# Substitutions in a minibinder against a Streptomyces DUF5753 protein

The target is a DUF5753 domain-containing protein from Streptomyces.

Target sequence: MQLRVASRQERQQLYTRKPPPTVSYVLEESILTRPLGGIDTLKEQLRHILTVRELRNVEVQVMPHDRQDHAGLAGRMSLLETADRHRFAYVEGHRGGYFVSEQPDVGDLFGKYGILRAQALTPEESATLIEKVAREL

Starting minibinder: GLADLFEGVDDPAERALKEELFEDAGVDPDDDAELEKKLERAFRAAGRRFNESGDPEERAMAMRFILRIIRQFIEAFS

Modelled complex:
């Protein structure tokens, strides 16, 4: 009896807690070797991704070279949504990389992510490619 | 915690930047009350510094700080 009660209470707590933050990455294949913030920053970014991609609240995908024209991706897009539903994006465009946290732009970028993730490599295929690149840096 | 954002940072310029960003965000790194909200404010400050800086070294330092903040967001969710 006590085990069943504790297990039910534990399940209840999980369902009523705020969801964990979500972090989503869509990376153009070519930028995996392009050190826009310097080589040490690129190495740190790749290590970060390889560390956190194992978590269920993190999604990492690579857009292969031959699909980039229709996706509207000019490098990478990284998205963060906090437990309080505040949204942040990092995007690369023709003006370089920048962070976006204000509406409507951040909402538009989250919408674009939905299209991009459908065109990208699967999470597993993406992880394999990122691991290869990280070993070779 | 907030103090963990300085762990392993040996470069004095990078430590000074992180302290400036906490000051800009109005966050005391020794006070972990409301950690997620403070991390969000530090993230916004670092993002602004990254966006506004023309110095590649400062942009790289700001980016490294942002990556550490993201890790803390992930760890603070439970």
């Amino acid at each position: 009896m006590q085990l069943r009660v504790a297990s039910r209470q534990e399940r209840q707590q999980l369902y009523t807690r705020k969801p964990p933050p979500t972090v989503s990455y869509v990376l153009e294949e070519s930028i995996l070797t392009r050190p826009l913030g310097g080589i040490d920053t690129l190495k740190e970014q790749l290590r970060h991704i390889l560390t956190v991609r194992e978590l269920r609240n993190v999604e990492v995908q690579v857009m292969p070279h031959d699909r980039q024209d229709h996706a509207g991706l000019a490098g990478r897009m990284s998205l963060l949504e906090t437990a309080d539903r505040h949204r942040f994006a990092y995007v690369e465009g023709h003006r370089g990389g920048y962070f976006v946290s204000e509406q409507p732009d951040v909402g538009d970028l989250f919408g674009k992510y939905g299209i991009l993730r459908a065109q990208a490599l699967t999470p597993e295929e993406s992880a394999t490619l990122i691991e290869k690149v990280a070993r070779e840096l | 915690g907030l103090a963990d954002l300085f762990e392993g940072v040996d470069d004095p310029a990078e430590r000074a930047l992180k302290e400036e960003l906490f000051e800009d965000a109005g966050v005391d790194p020794d006070d972990d009350a409301e950690l997620e909200k403070k991390l969000e404010r530090a993230f916004r400050a670092a993002g602004r510094r990254f966006n506004e800086s023309g110095d590649p070294e400062e942009r790289a330092m700001a980016m490294r700080f942002i990556l550490r903040i993201i890790r803390q967001f992930i760890e603070a969710f439970s």

Every structure and outcome here is a computed view of the interface, and none comes from a laboratory measurement.

Step 1. The F43L variant is predicted to be a much stronger binder than the starting design. On binder helix 3, F43 lies against target L80, F88 and F99, whereas leucine keeps only F88. Binder E36 now packs against target A83 and binder E40 hydrogen-bonds to target T82, while helix 4 gives up contacts with target E44 and H48. The smaller hydrophobe may let helix 3 settle better against the target's strands. This variant becomes the template, the design on which further substitutions are made.

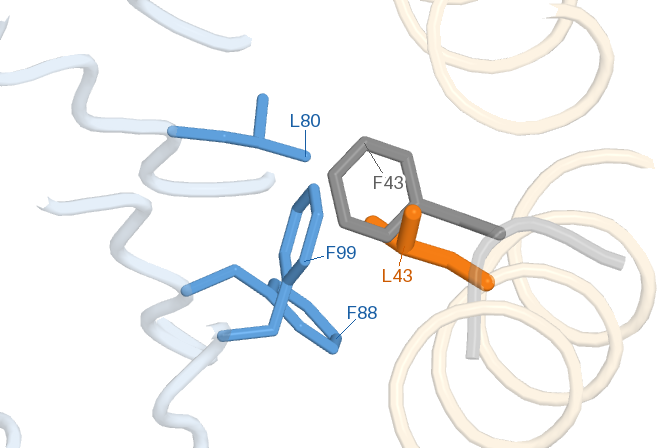
F43L beside target L80, F88 and F99, with the old side chain gray, the new one orange and target residues blue. These views use one predicted model apiece and draw its polar contacts as dashes; the description keeps to bonds found in a majority of the models.

Step 2. Carrying R44I+G47N+M63S, the modelled complex appears far less stable than the template. Binder R44 normally rests on target F88 and hydrogen-bonds to S101, binder G47 grazes target F99, and binder M63 covers target Y90. The variant has no reliable pose. Asparagine may crowd the space that glycine leaves open, but the three effects cannot be separated.

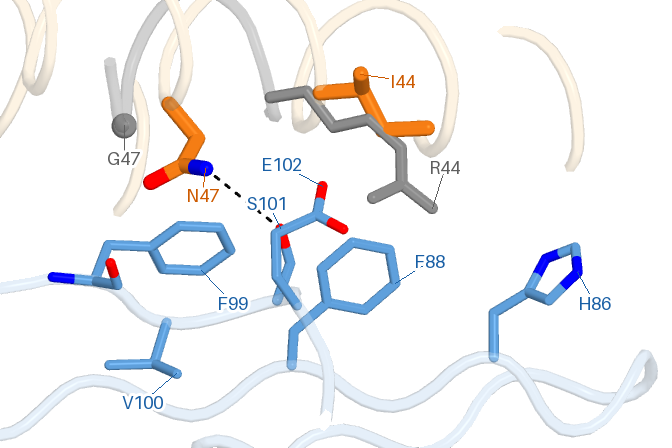
R44I and G47N near target F88, F99 and S101.

Step 3. With I74A+E75I, predicted binding is greatly enhanced. On binder helix 4, I74 touches target V23 and V58; alanine keeps V23 and adds a backbone hydrogen bond to target N57. Position 75, previously without a steady partner, meets target V52, and binder S78 reaches target L55. A small residue at 74 plausibly lets the helix end approach more closely, though neither substitution is tested alone. Both enter the template.

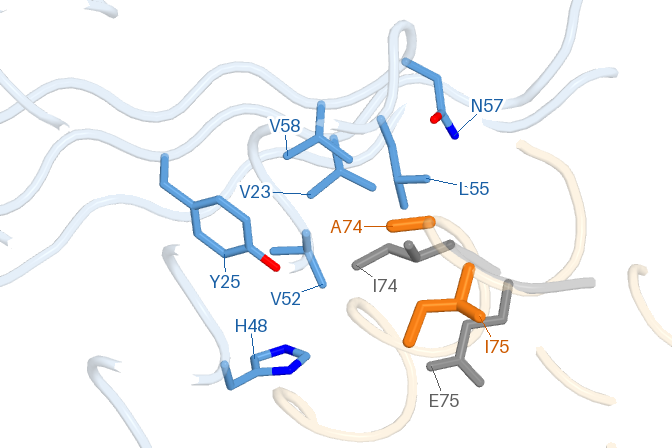
I74A+E75I with target V23, V52, L55, N57 and V58.

Step 4. The M63G variant is predicted to bind more weakly than the template. The methionine on helix 4 leans on target Y90, which glycine hardly reaches, although binder I66 picks up that ring. Glycine offers no side chain and favors helices poorly, and either could explain the loss.

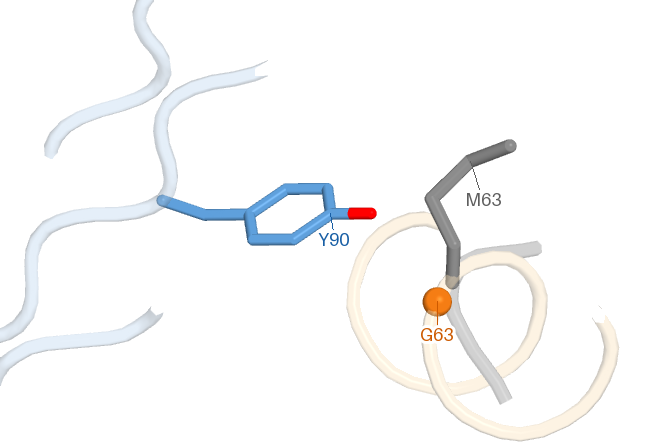
M63G beside target Y90.

Step 5. With E36L+R71N, the computed complex looks much less stable than the template. Leucine cannot make the hydrogen bond from binder E36 to the backbone of target A83. Binder R71 lies along target H48 and V52, which the shorter asparagine only brushes, and binder I75 loses V52 too. Both helices give up contacts, so either substitution could be responsible.

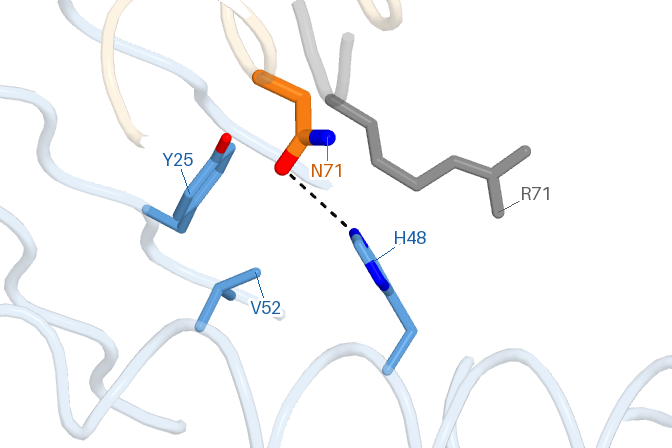
R71N with target Y25, H48 and V52.

Step 6. Next is E36I+R44F+F73Y, which sharply diminishes predicted binding. In the template, binder E36 bonds to target A83, binder R44 rests on target F88, and binder F73 nestles among target P21, L80 and T82. The variant cannot be placed with confidence. Losing the hydrogen bond or pushing a hydroxyl into a largely nonpolar site might each be costly.

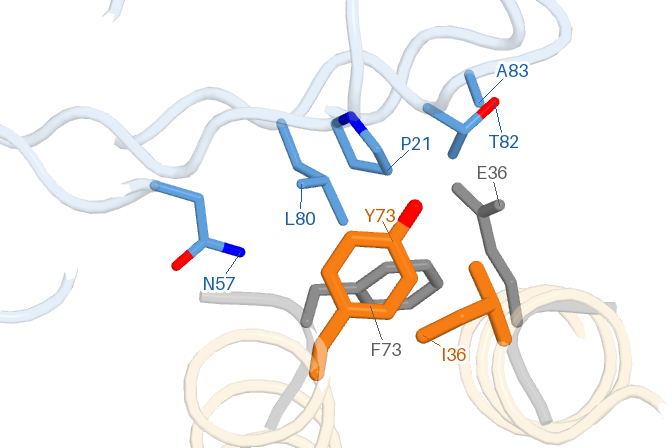
F73Y and E36I with target P21, L80, T82 and A83.

Step 7. The D24A+S78N variant is expected to be a far weaker binder than the template. Position 24, on binder helix 2, has no steady target contact either way, and the binder's terminal residue 78 still touches target L55. Binder E36 moves near the like-charged target D84, but the contacts do not explain so large a drop.

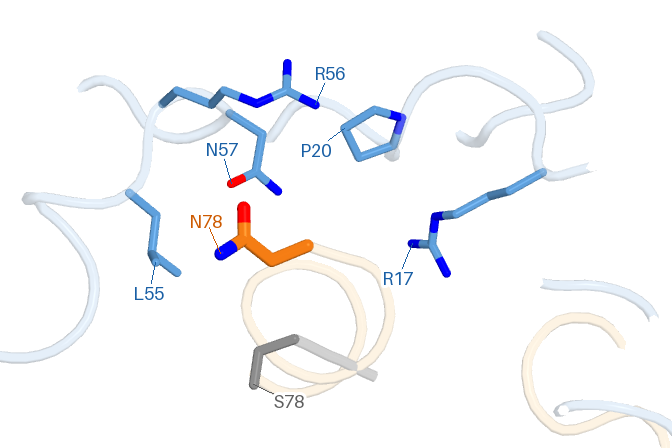
Binder S78N near target L55, R56 and N57.

Step 8. Carrying I70V, the modelled complex appears far less stable than the template. Valine still touches target V23, but farther along helix 4, binder A74 loses V23 and binder I75 loses target V52, while helix 3 trades some contacts. Isoleucine's extra carbon may hold the helix in the position that its neighbors need.

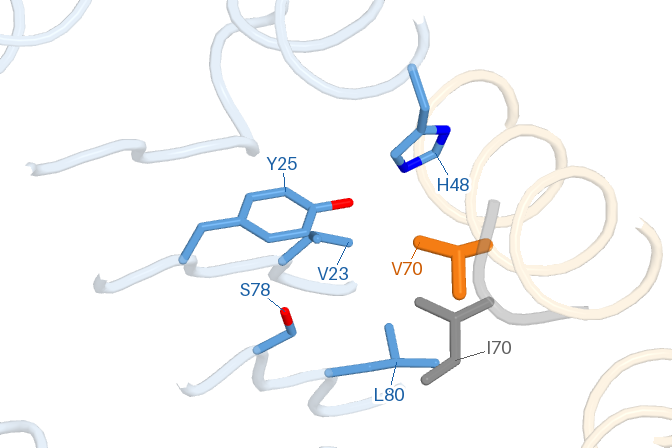
I70V with target V23, Y25, H48 and L80.

Step 9. N51L greatly diminishes predicted binding. Binder N51, on helix 3, packs against target F99 and hydrogen-bonds to its backbone. Leucine is similar in size but has no amide to satisfy that strand. The lost bond is the likely cause, although the variant yields no trustworthy pose to confirm it.

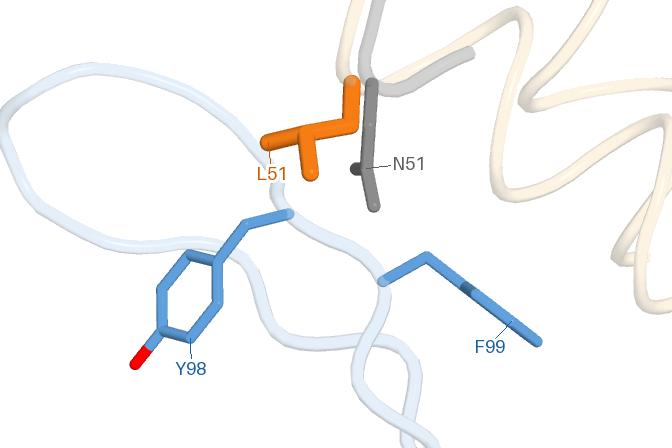
N51L laid onto the template's pose, beside target Y98 and F99.

Step 10. The E36K+E40Q+F73Y variant is predicted to bind much more weakly than the template. Binder E40 hydrogen-bonds to target H86 and packs against H86 and F88, one turn from the bond between binder E36 and target A83. Both acids disappear as the ring facing target L80 gains a hydroxyl. With the pose uncertain, no single substitution can be blamed.

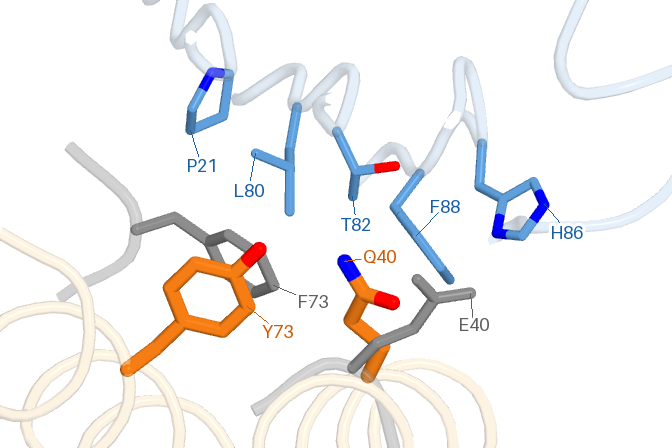
F73Y and E40Q laid onto the template's pose, with target P21, L80, T82, H86 and F88.

Step 11. With E36R+R59G+F77P, the computed complex is far less stable than the template. The original side chains bond to the backbone of target A83, bond to the backbone of target G97, and pack against target P21, respectively. No dependable pose emerges. Besides endangering those contacts, the variant puts glycine and proline into helix 4, which probably weakens it.

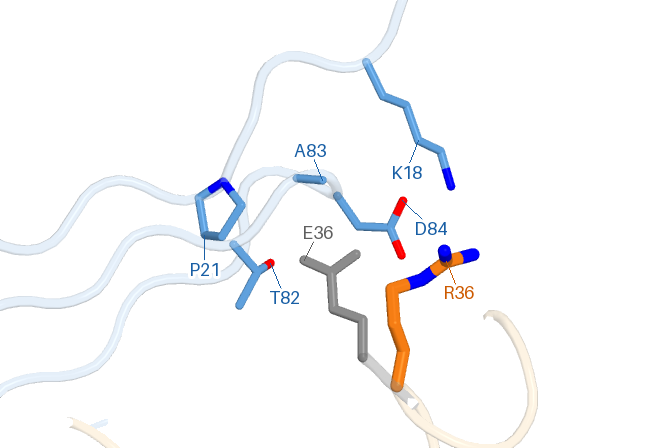
E36R laid onto the template's pose, near target T82, A83 and D84.

Step 12. Predicted binding is severely diminished by R71P. The arginine lies against target H48 and V52, whereas the proline meets target R8 in a different binding pose. Proline lacks the backbone NH that a helix needs, so it probably distorts helix 4 as well as removing the arginine's packing.

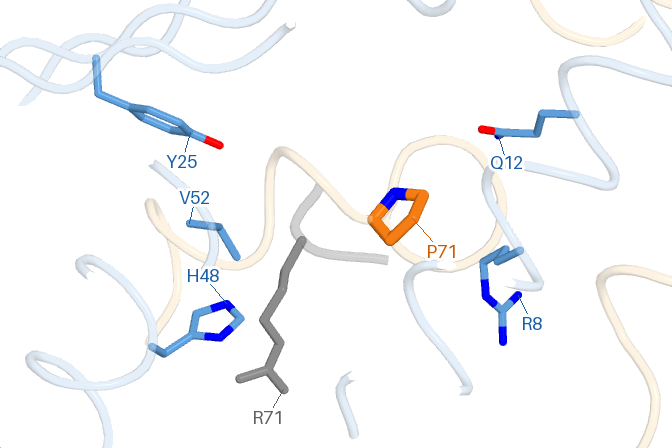
R71P with target R8, H48 and V52.

Step 13. The A42L+M63A+I75E variant is predicted to be a stronger binder than the template. Binder A63 keeps the contact with target Y90 that glycine nearly lost, and binder I66 joins it. Position 42 has no steady target contact before or after, and the restored E75 only skims target H48, V52 and L55. The contacts do not clearly explain the gain; L42 might help the binder's own packing. All three substitutions pass into the template.

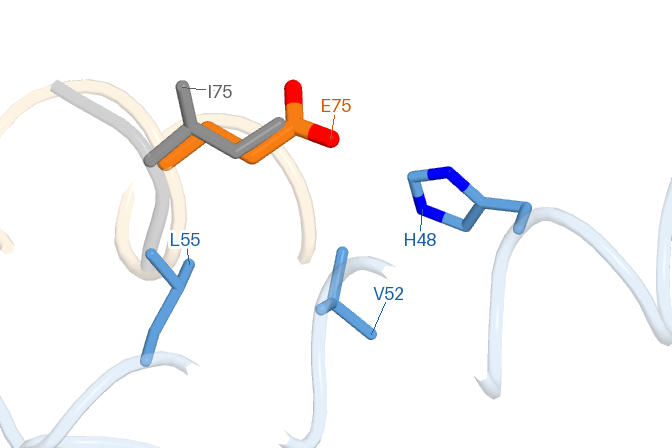
I75E with target H48, V52 and L55.

Step 14. Carrying R44K, the modelled complex appears about as stable as the template. Lysine rests on target F88 just as arginine does, suggesting that the long aliphatic stem of either basic residue serves here. The template keeps R44.

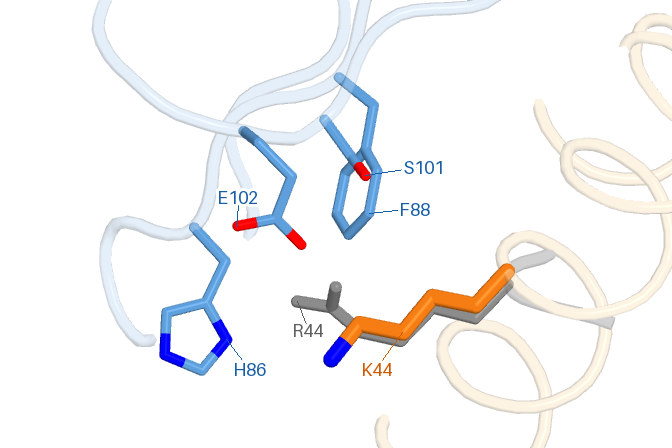
R44K with target H86, F88, S101 and E102.

Step 15. L43N+I66M+L67W strongly diminishes predicted binding. Binder L43 normally touches target F88 and F99, binder I66 touches target Y90 and F99, and binder L67 touches target R76 and Y90. The variant finds no convincing pose. A polar amide on this aromatic surface and a bulky tryptophan nearby are both plausible causes, but neither is isolated.

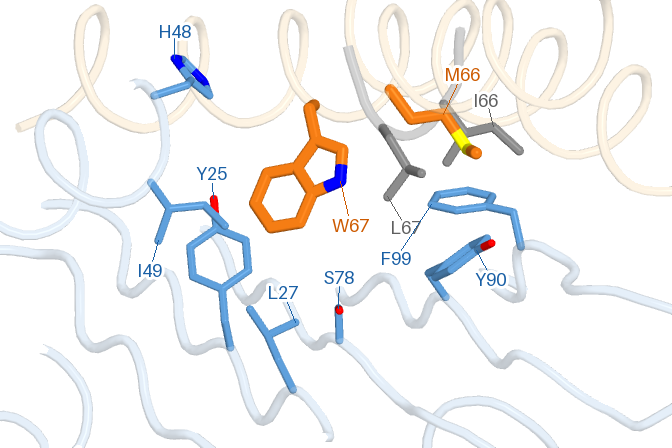
L67W and I66M with target Y25, H48, Y90 and F99.

Step 16. The L67F+F77Y+S78D variant is expected to bind more weakly than the template. Binder residue 67 keeps target R76 but trades Y90 for Q45, and binder A63 and I66 also leave Y90. Binder residue 77 slides from target P21 to P20, and binder D78 lets go of target L55. Uncovering Y90 or loosening the binder's terminus could account for the decline.

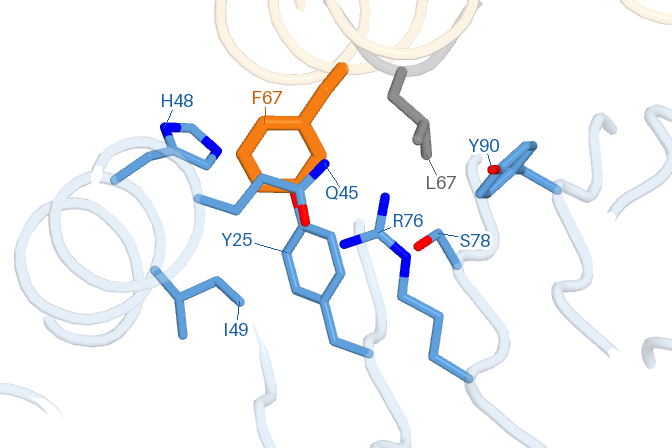
L67F with target Q45, R76 and Y90.

Step 17. With Q72E+E75I, the computed complex looks about as stable as the template, which stays unchanged. Binder position 72 has no steady partner in either form, and I75 merely grazes target L55. A hydrophobe at 75 thus seems dispensable, hinting that I74A mattered more in step 3.

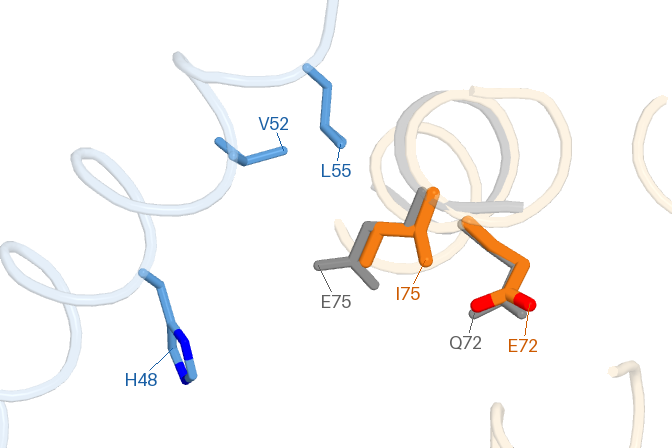
Q72E+E75I near target H48, V52 and L55.

Step 18. Predicted binding falls steeply with E40F+S78Y. Phenylalanine cannot reproduce the hydrogen bond from binder E40 to target H86, and tyrosine adds bulk where binder S78 meets target L55. The variant's placement is unreliable, so the share of each remains open.

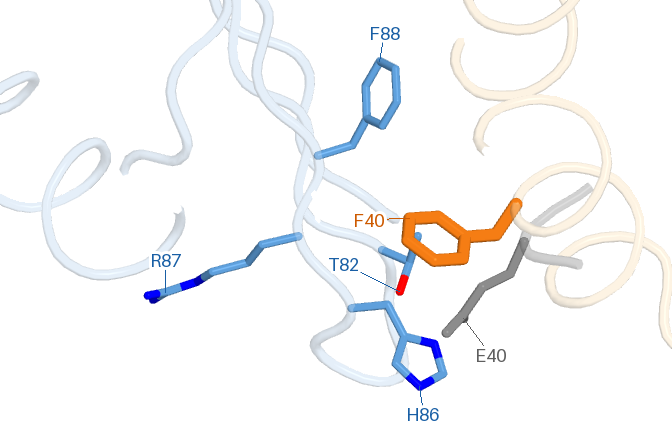
E40F with target T82, H86 and F88.

Step 19. The E40T+F50Y+R59Y variant is predicted to be a weaker binder than the template. Binder Y50 retains the packing against target Y90, G97 and Y98, and binder Y59 still bonds to the G97 backbone. Binder T40 keeps target F88 but loses H86, which binder R44 now bonds to, and binder A63 leaves target Y90. Shortening residue 40 is a reasonable suspect, though it is not tested alone.

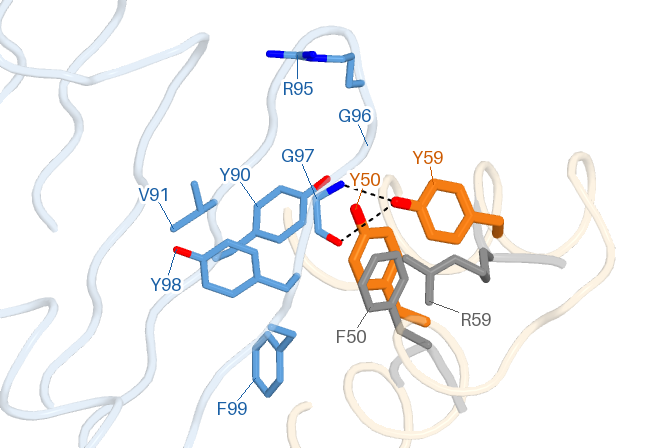
F50Y and R59Y with target Y90, G97 and Y98.

The best design overall is the template from step 13, which differs from the start by A42L+F43L+M63A+I74A. It is predicted to bind far better than the start, with a confidently modelled interface.

Final sequence: GLADLFEGVDDPAERALKEELFEDAGVDPDDDAELEKKLERLLRAAGRRFNESGDPEERAMAARFILRIIRQFAEAFS

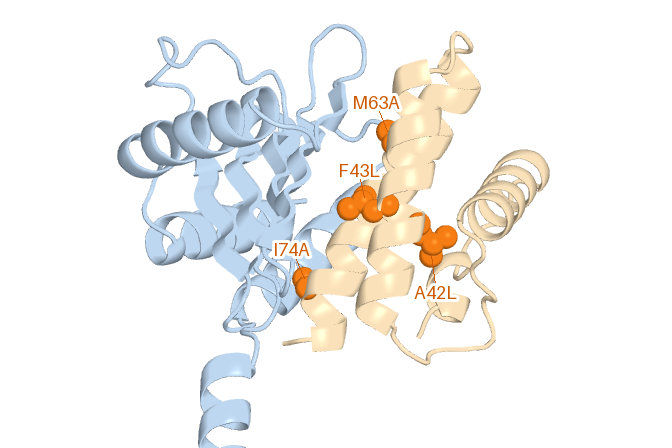
The final complex, with the target pale blue, the binder pale orange and the side chains that differ from the start as orange spheres.

The predictions favor a binder that lays two helices across the target's strands with carefully sized hydrophobes. Binder L43, F50, A63, I66 and L67 cover the aromatic surface formed by target F88, Y90, Y98 and F99, while binder I70, F73, A74 and F77 cover target P21, V23 and L80. The clearest preferences are leucine over phenylalanine at 43 and isoleucine over valine at 70. Alanine suits 63 and 74, although that evidence comes from combined substitutions.

Around this core, the models favor polar side chains that hydrogen-bond to the target: binder E36, N51 and R59 to the backbone of target A83, F99 and G97, and binder E40 and R71 to target H86 and H48. Among these bonds, that of N51 has the most direct support. Binder position 44 accepts arginine or lysine, and 72 and 75 appear tolerant. The predictions argue against glycine or proline in helix 4, against replacing the hydrogen-bonding residues with hydrophobes and, more tentatively, against a polar residue at 43 or extra bulk at 67, 73 and 78.